# Designing a minibinder against endoribonuclease YbeY

The target is endoribonuclease YbeY from a Gammaproteobacteria bacterium.

Target sequence: MTMRLDLQQAVEAEDLPEEHDFQRWCEAALVAAGQETAVELTIRLCDNAEIQQLNRDFRGKDKPTNVLSFPFEALPIDPLQLLDAYAGDTAQLDLPLLGDIVMAPEVIAAEAQAQGKMLHDHFAHMSIHGVLHLLGYDHSKSTDAEAMERLEIDILHGLGIANPYNYIADSG

Starting binder sequence: SIIKILAKYARRYSPGMLYIALSELFKDDPKQSEKLRRFARAYPEGGDESKKEALEILAELLEEDDDDQ

Structure prediction before any mutation:
Amino acid sequence: MTMRLDLQQAVEAEDLPEEHDFQRWCEAALVAAGQETAVELTIRLCDNAEIQQLNRDFRGKDKPTNVLSFPFEALPIDPLQLLDAYAGDTAQLDLPLLGDIVMAPEVIAAEAQAQGKMLHDHFAHMSIHGVLHLLGYDHSKSTDAEAMERLEIDILHGLGIANPYNYIADSG
Amino acid sequence: SIIKILAKYARRYSPGMLYIALSELFKDDPKQSEKLRRFARAYPEGGDESKKEALEILAELLEEDDDDQ
Repeated sequence: MTMRLDLQQAVEAEDLPEEHDFQRWCEAALVAAGQETAVELTIRLCDNAEIQQLNRDFRGKDKPTNVLSFPFEALPIDPLQLLDAYAGDTAQLDLPLLGDIVMAPEVIAAEAQAQGKMLHDHFAHMSIHGVLHLLGYDHSKSTDAEAMERLEIDILHGLGIANPYNYIADSG
Repeated sequence: SIIKILAKYARRYSPGMLYIALSELFKDDPKQSEKLRRFARAYPEGGDESKKEALEILAELLEEDDDDQ
């Protein structure tokens, strides 16, 4: 086990993936990105009003969206200060938190239907996309979504999920 | 101290989840709600020292309005 998932269901919806599905998808993304130490990740499934509030207040866009990622950011710690903090602060059972992925199942389901995708496949793609964002892949690549999309395709392929971008390489 | 408690729990909650919880807590307090909105605007998706500044705003917000002194 390389990841501890905290799945929070703040909305009732049908045909949601099971917790083990999210676990499998997120672990695959972590492994593909070279993350080997145990981490914690939160996935929160919420209604459109909640994700709209987050999208408005953090991104300036007053409308629902499919997924938002919030990386965990620890305070900057001087290495010498880190040594002292470990010596004196034993109340922490260090569970390095990557961050939160907030998803709106209603938006995701509508997208999957409009795009002709299996609902679970679209959830898998959004979950992997969210994990890669938390890891900073989009920011560290040459400003291009192509590299991130290629990694997503490879991860999904290893999970048995078709290319979500419908890219037709020369073989069709 | 609220700052110490938040630092301890910040390892389990990101700013988005904290924002949701705090917005409910302060929904009837316009002064604290405005500080919370400033926190969200200062906490960019990606960042450097802007995230540090946002955390300082959050700490001030949780001290209520004792900064009148």

Every structure here is computed, and every verdict on binding comes from a prediction of the interface rather than a measurement.

Trial 1. The binder takes G16->P and Y19->F in helix 2, and E45->R in helix 3. G16 grazes target L54, F58 and F70, and E45 grazes target R59. Y19 lies against target Q53, L54, D57 and F58, hydrogen bonding to D57. In a word, the prediction is worse. The variant has no reliable pose, and each mutation is a suspect: proline constrains the backbone, phenylalanine lacks the hydroxyl that can bond to D57, and arginine brings a like charge toward R59.

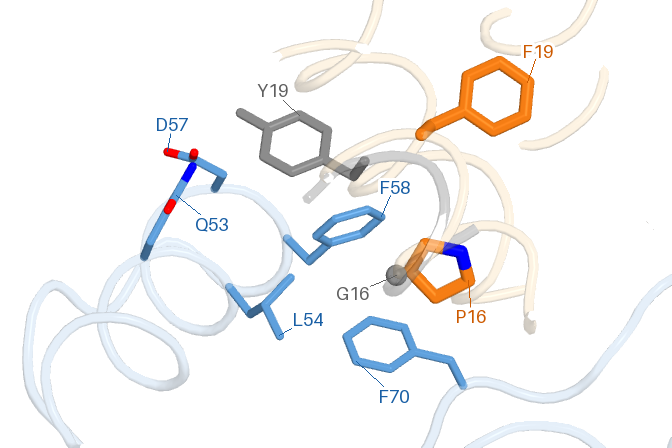
Y19->F and G16->P are laid onto the earlier pose near target Q53, L54, D57, F58 and F70, with old side chains gray, new ones orange and target residues blue. Throughout, dashed lines are the polar contacts of just the one model drawn; a bond that most other predictions lack is treated as absent in the text.

Trial 2. M17->Y changes a helix 2 residue that rests on target R44 and D100. The predicted verdict is an impaired binder. No dependable pose emerges, but since the mutation comes alone, I infer that this spot on the target's strands takes a flexible aliphatic chain more readily than a bulky, rigid ring.

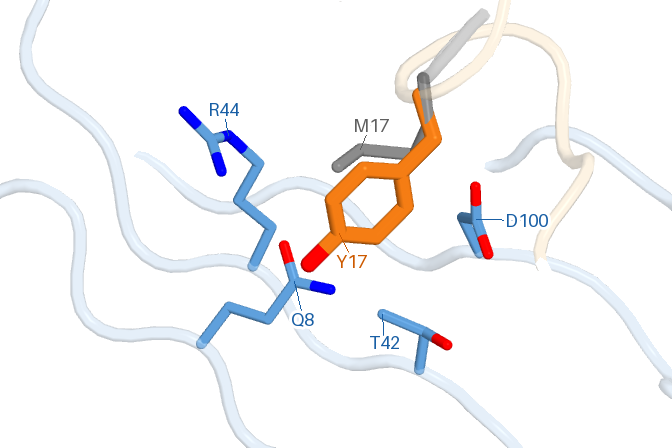
M17->Y is laid onto the earlier pose beside target Q8, T42, R44 and D100.

Trial 3. A40->E replaces a helix 3 alanine that sits against target D57 and F58. This is likely a poorer binder than the running best, still the starting design. Its placement is uncertain. Glutamate probably crowds a spot suited to a methyl group while bringing negative charge up to D57.

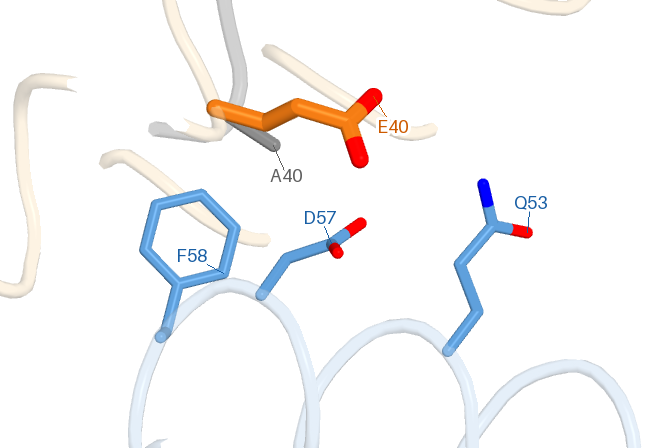
A40->E is shown with target Q53, D57 and F58.

Trial 4. D48->S alters a helix 4 residue with no lasting target contact. With it, the binder is predicted to hold the target more firmly, and this becomes the running best. Serine makes no lasting contact either, so the contacts offer no explanation. Shedding a negative charge may help against this acidic target, but that is a guess.

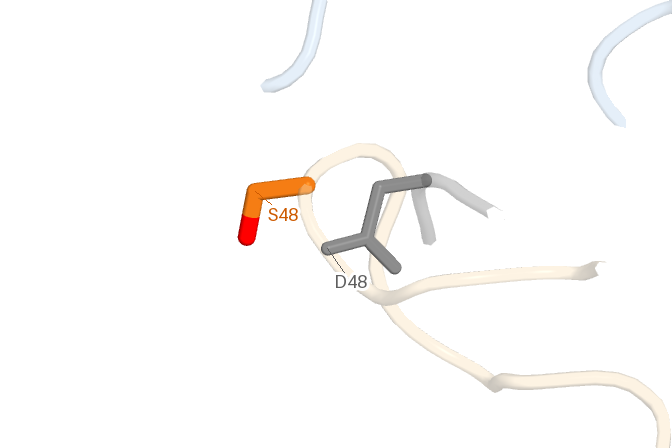
D48->S is shown with the old binder laid onto the new pose and no target residue close enough to draw.

Trial 5. I3->M, Y19->F, A40->E and E45->L come together. I3, in helix 1, has no regular partner. Y19 lies on target Q53, D57 and F58 and bonds to D57, A40 meets D57 and F58, and E45 rests on target R59. This variant is one to drop, with far worse predicted binding. It has no trustworthy pose. A40->E already scores against itself as a lone mutation, and losing the Y19 hydroxyl may compound the damage, though the shares cannot be separated.

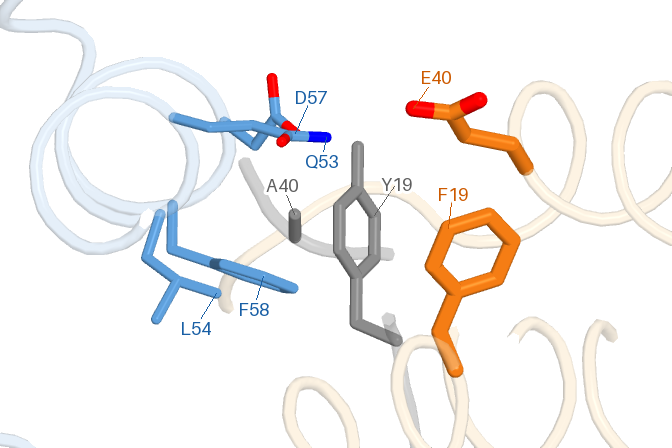
Y19->F and A40->E are shown with target Q53, L54, D57 and F58.

Trial 6. The mutations are Y9->L, S14->D and R41->H. Y9 has no stable contact, and R41 only brushes target D57. S14, in the loop after helix 1, nestles against target F70 and D100, bonding to the F70 backbone and, through both backbone and side chain, to D100. Summed up briefly, the prediction is far worse. With no convincing pose to inspect, I suspect S14->D most, because it swaps a hydroxyl donor for a carboxylate that should repel D100.

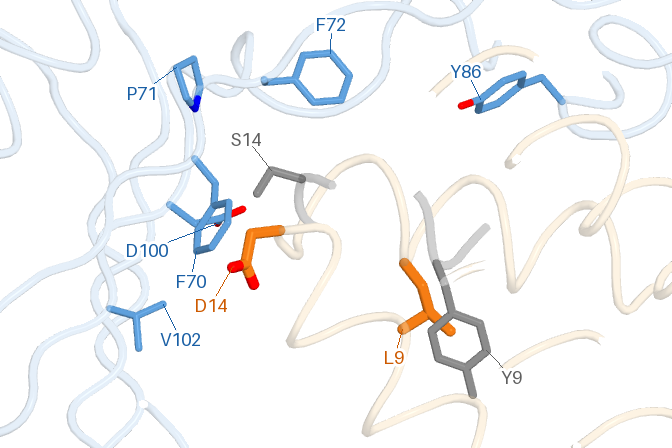
S14->D and Y9->L are shown with target F70, P71, F72, Y86, D100 and V102.

Trial 7. Y43->W enlarges a helix 3 aromatic that leans on target F58. The computed verdict is an improved binder, and it becomes the running best. Tryptophan keeps F58 and also reaches target E73. The broader ring probably bridges the target's helix and neighbouring loop, burying more surface.

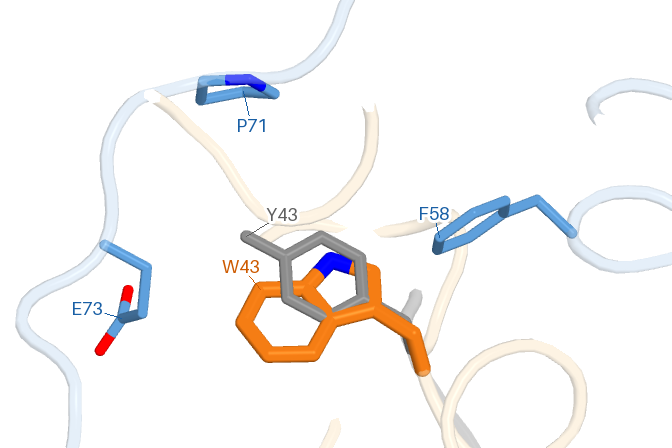
Y43->W is shown with target F58, P71 and E73.

Trial 8. This trial combines I3->R, M17->L, R41->Q and L62->I. I3 has no persistent contact, M17 rests on target R44 and D100, R41 shares a backbone hydrogen bond with target D57, and L62 touches target I77. The result is likely a better binder than the running best, and all four are carried forward. L17 and Q41 preserve the old contacts, R3 skims target L82, and I62 lets go of I77. The unchanged binder Y13 now bonds to target D6 and lies on T42 and D100. Better seating of that loop may be the gain, though no single mutation can claim it.

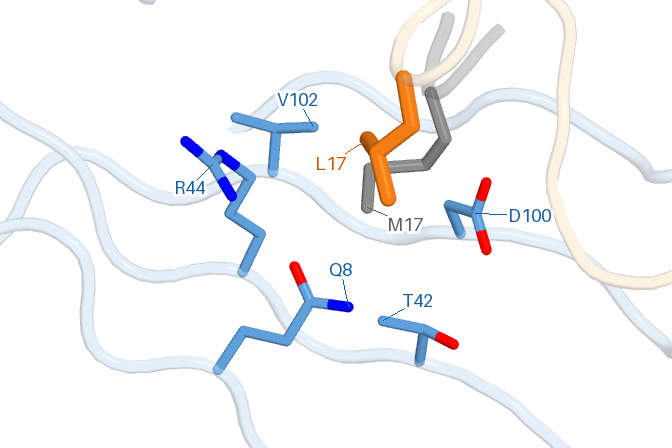
M17->L is shown with target Q8, T42, R44, D100 and V102.

Trial 9. K8->Y, Q32->M and L55->A are next. K8 and Q32 have no settled contacts, while L55, in helix 4, meets target P76. The modelled binder holds the target more firmly and takes over as the running best. A55 still meets P76, Y8 grazes target D89, and M32 stays unengaged. Binder L18 picks up target L75, and W43 picks up P76. A smaller residue at 55 may let this hydrophobic target loop settle closer, although it is not tested alone.

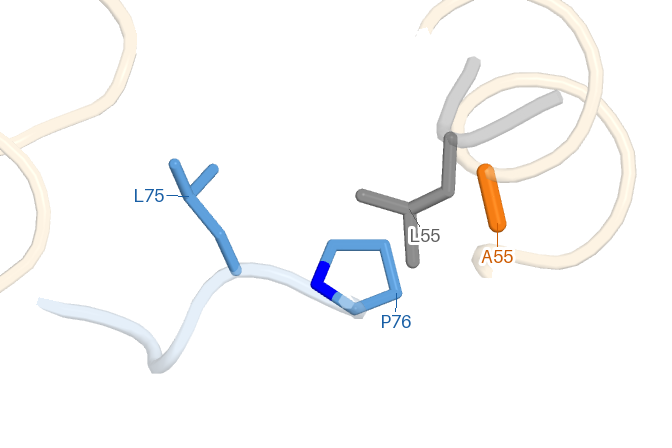
L55->A is shown with target L75 and P76.

Trial 10. P15->Q and L17->F in helix 2 accompany E45->N. P15 sits on target F58, L17 on R44 and D100, and E45 on R59. This is one to discard, as it is predicted to bind far worse. Q15 adds target F70, F17 adds T42 and V102, and binder L58 finds target P76. However, N45 leaves R59, W43 loses F58, and binder K51 comes off target E73. Larger side chains on helix 2 may wedge those other contacts apart, which would fit the result for tyrosine at 17.

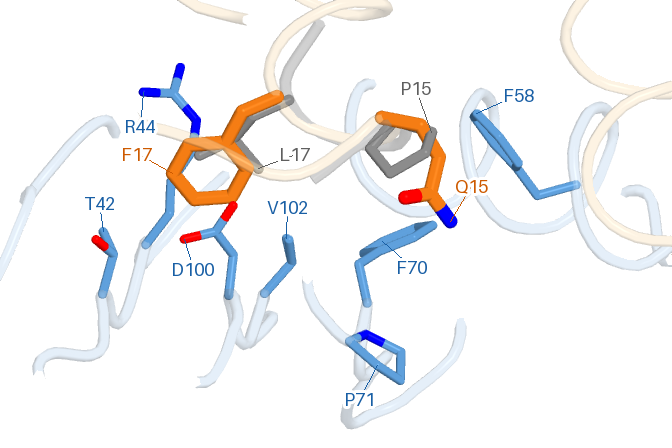
L17->F and P15->Q are shown with target T42, R44, F58, F70, D100 and V102.

Trial 11. P15->A comes alone, at the start of helix 2, where proline touches target F58. My one word for this prediction is better, making it the running best. Alanine keeps F58 and W43 loses target E73, so the contacts do not account for the gain. Perhaps a small residue without proline's ring lets the adjoining loop relax against the target.

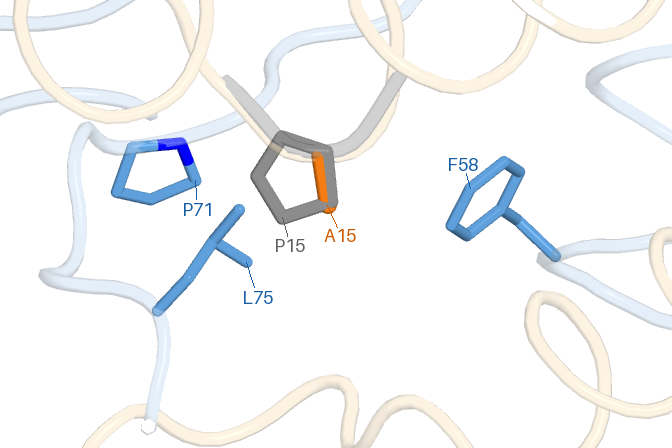
P15->A is shown with target F58, P71 and L75.

Trial 12. The mutations are L6->V, P44->G and A59->L. Binder L6, in helix 1, lies against target I77 and L82, while binder P44 and A59 have no consistent contacts. The prediction is an improved binder, and all three join the running best. V6 only skims target L75 and L82, and G44 skims F58, but L59 now sits on target I77 and Q81. A55 gains I77 and W43 regains E73, while binder E45 leaves target R59 and binder L58 loosens from I77. Leucine at 59 plausibly gives helix 4 a better hydrophobic grip, though the credit is shared.

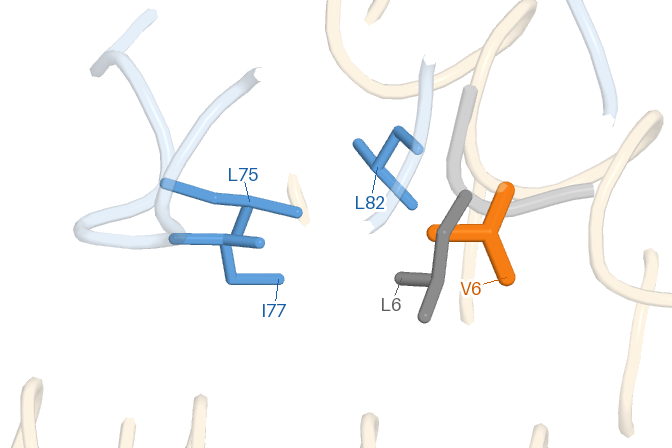
L6->V is shown with target L75, I77 and L82.

Trial 13. Y8->K, Y13->Q and L59->K are made together. Y8 brushes target Y86, Y13 bonds to target D6 and covers T42 and D100, and L59 sits on target I77 and Q81. This is likely a poorer binder than the running best. K8 has no firm contact, Q13 makes only a hydrogen bond to T42, and K59 just grazes I77 and Q81. A55 loses I77, although binder V6 and L18 gain target L82 and L75, respectively. Giving up both aromatic cover on the strands and nonpolar packing at I77 probably outweighs those gains.

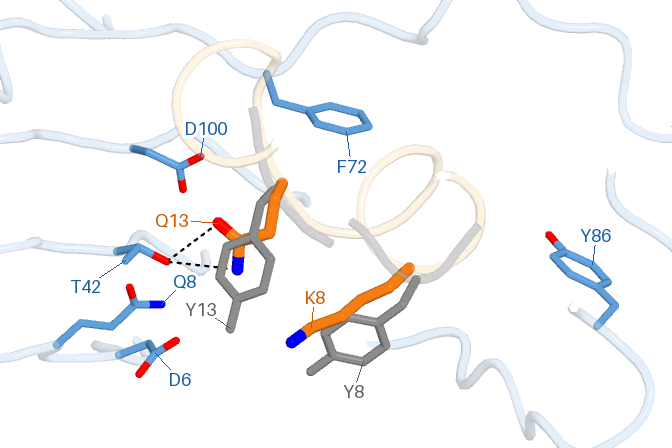
Y13->Q and Y8->K are shown with target D6, Q8, T42, F72, Y86 and D100.

Trial 14. K4->M in helix 1 comes with L58->E and L59->Q in helix 4. K4 lightly touches target Y86, L58 lightly touches target L75 and I77, and L59 rests on I77 and Q81. With these, the binder is expected to hold the target much less firmly. M4 and Q59 have no lasting partners, and E58 meets target P79. S14 gains a bond to the target F70 backbone, and Q41 bonds to the D57 backbone and meets F58. But binder R3 loses its bond to the Q81 backbone, A10 loses L75, and Y13 loses D6. Polar replacements for the leucines probably suit the greasy patch around I77 badly, with effects spreading across the interface.

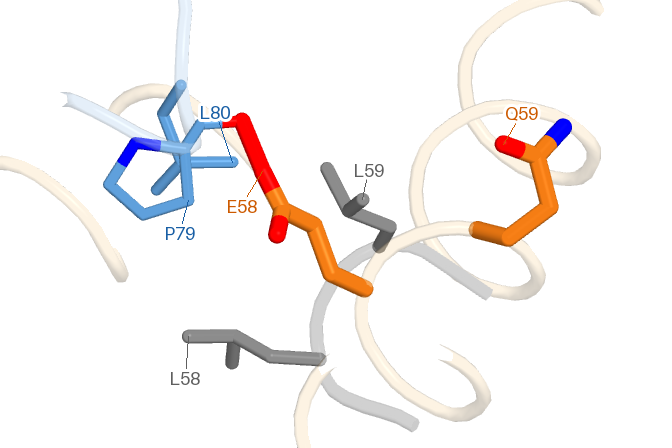
L58->E and L59->Q are shown near target P79 and L80, with the old binder laid onto the new pose.

Trial 15. R11->L changes a helix 1 residue that grazes target F72, Y86 and L97. The prediction is no gain and no loss, so the running best stays. Leucine settles against Y86, but this seemingly peripheral contact buys nothing evident.

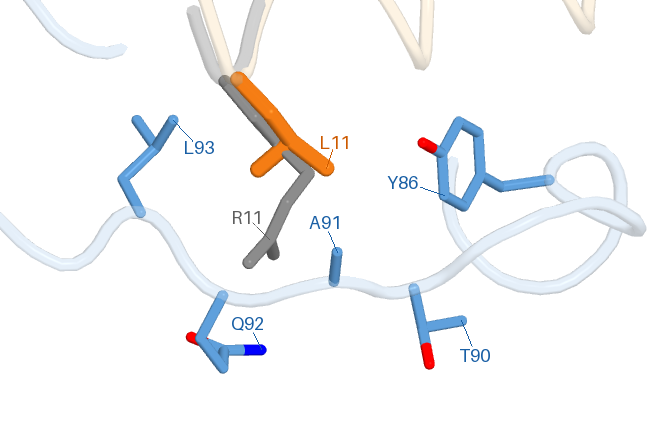
R11->L is shown with target Y86, T90, A91, Q92 and L93.

Trial 16. R11->A trims the same arginine, with its glancing contacts to target F72, Y86 and L97. In a word, the prediction is neutral, and R11 is retained. Alanine still skims F72 and L97. With arginine, leucine and alanine about equal, this side chain appears to contribute little.

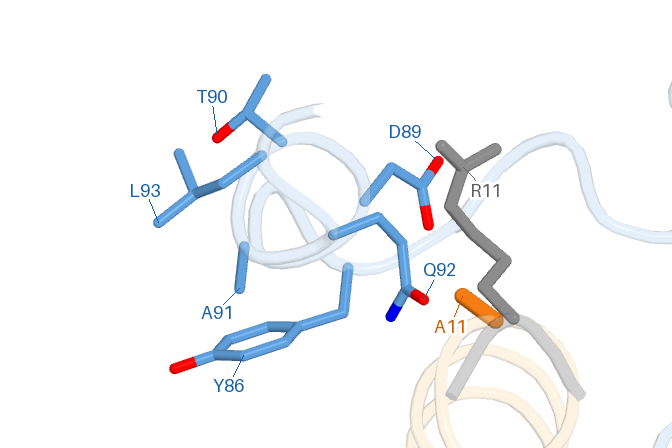
R11->A is shown with target Y86, D89, T90, A91, Q92 and L93.

Trial 17. The mutations are S14->K, Q41->N and A55->M. S14 sits on target F70 and D100 and bonds to D100, Q41 shares a backbone bond with target D57, and A55 fits against target P76 and I77. The predicted verdict is a badly impaired binder. The pose shifts: K14 forms a salt bridge with D100 and bonds to target T42, N41 merely brushes D57, and M55 lands on target P79 and L83. Binder R12 gains target L97, but R3 loses Q81, A10 loses L75, and Y13 loses D6. I infer that long side chains at 14 and 55 displace the binder, at a cost the salt bridge cannot repay.

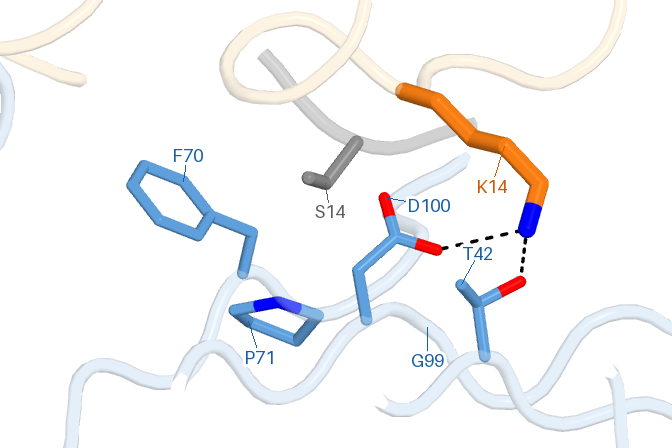
S14->K is shown with target T42, F70, P71, G99 and D100.

The best design overall comes from trial 12, with a confidently modelled interface and far better predicted binding than the start.

Final binder sequence: SIRKIVAYYARRYSAGLLYIALSELFKDDPKMSEKLRRFAQAWGEGGSESKKEAAEILLELIEEDDDDQ

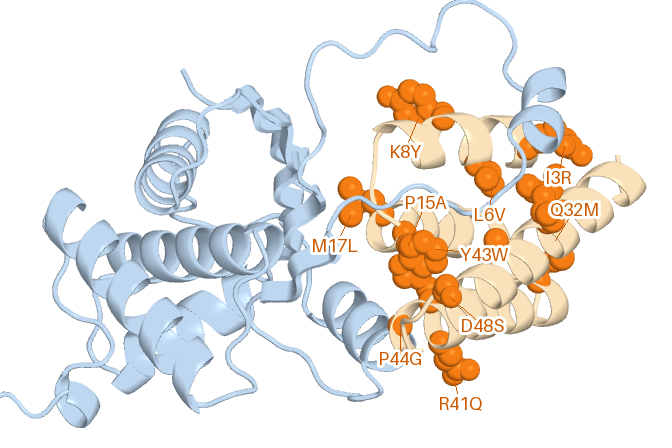
The final complex shows the target in pale blue, the binder in pale orange, and side chains that differ from the start as orange spheres.

Against the target's strands, the predictions favor binder Y13 bonding to D6 and covering T42, a small hydroxyl at binder 14 bonding to D100, and an aliphatic residue at binder 17 against R44 and D100. Along the target helix bearing Q53, D57 and F58, they favor tyrosine at binder 19 and alanine at 15 and 40, with I20 covering target E50 and L54 and the backbone of residue 41 bonding to D57.

Toward the target stretch from E73 to Q81, the favored binder has tryptophan at 43 reaching across from F58, K51 paired with E73, alanine at 55 and leucine at 59. Binder A10 meets target L75, and R3 bonds to the Q81 backbone. Serine is preferred to aspartate at binder 48 for reasons the contacts leave open, and position 11 is tolerant.

The predictions argue most directly against tyrosine at binder 17 and glutamate at 40. From combined mutations, and so less certainly, they discourage charge at 14, bulk at 15 and 55, phenylalanine at 17 or 19, glutamine at 13, and polar residues at 58 and 59.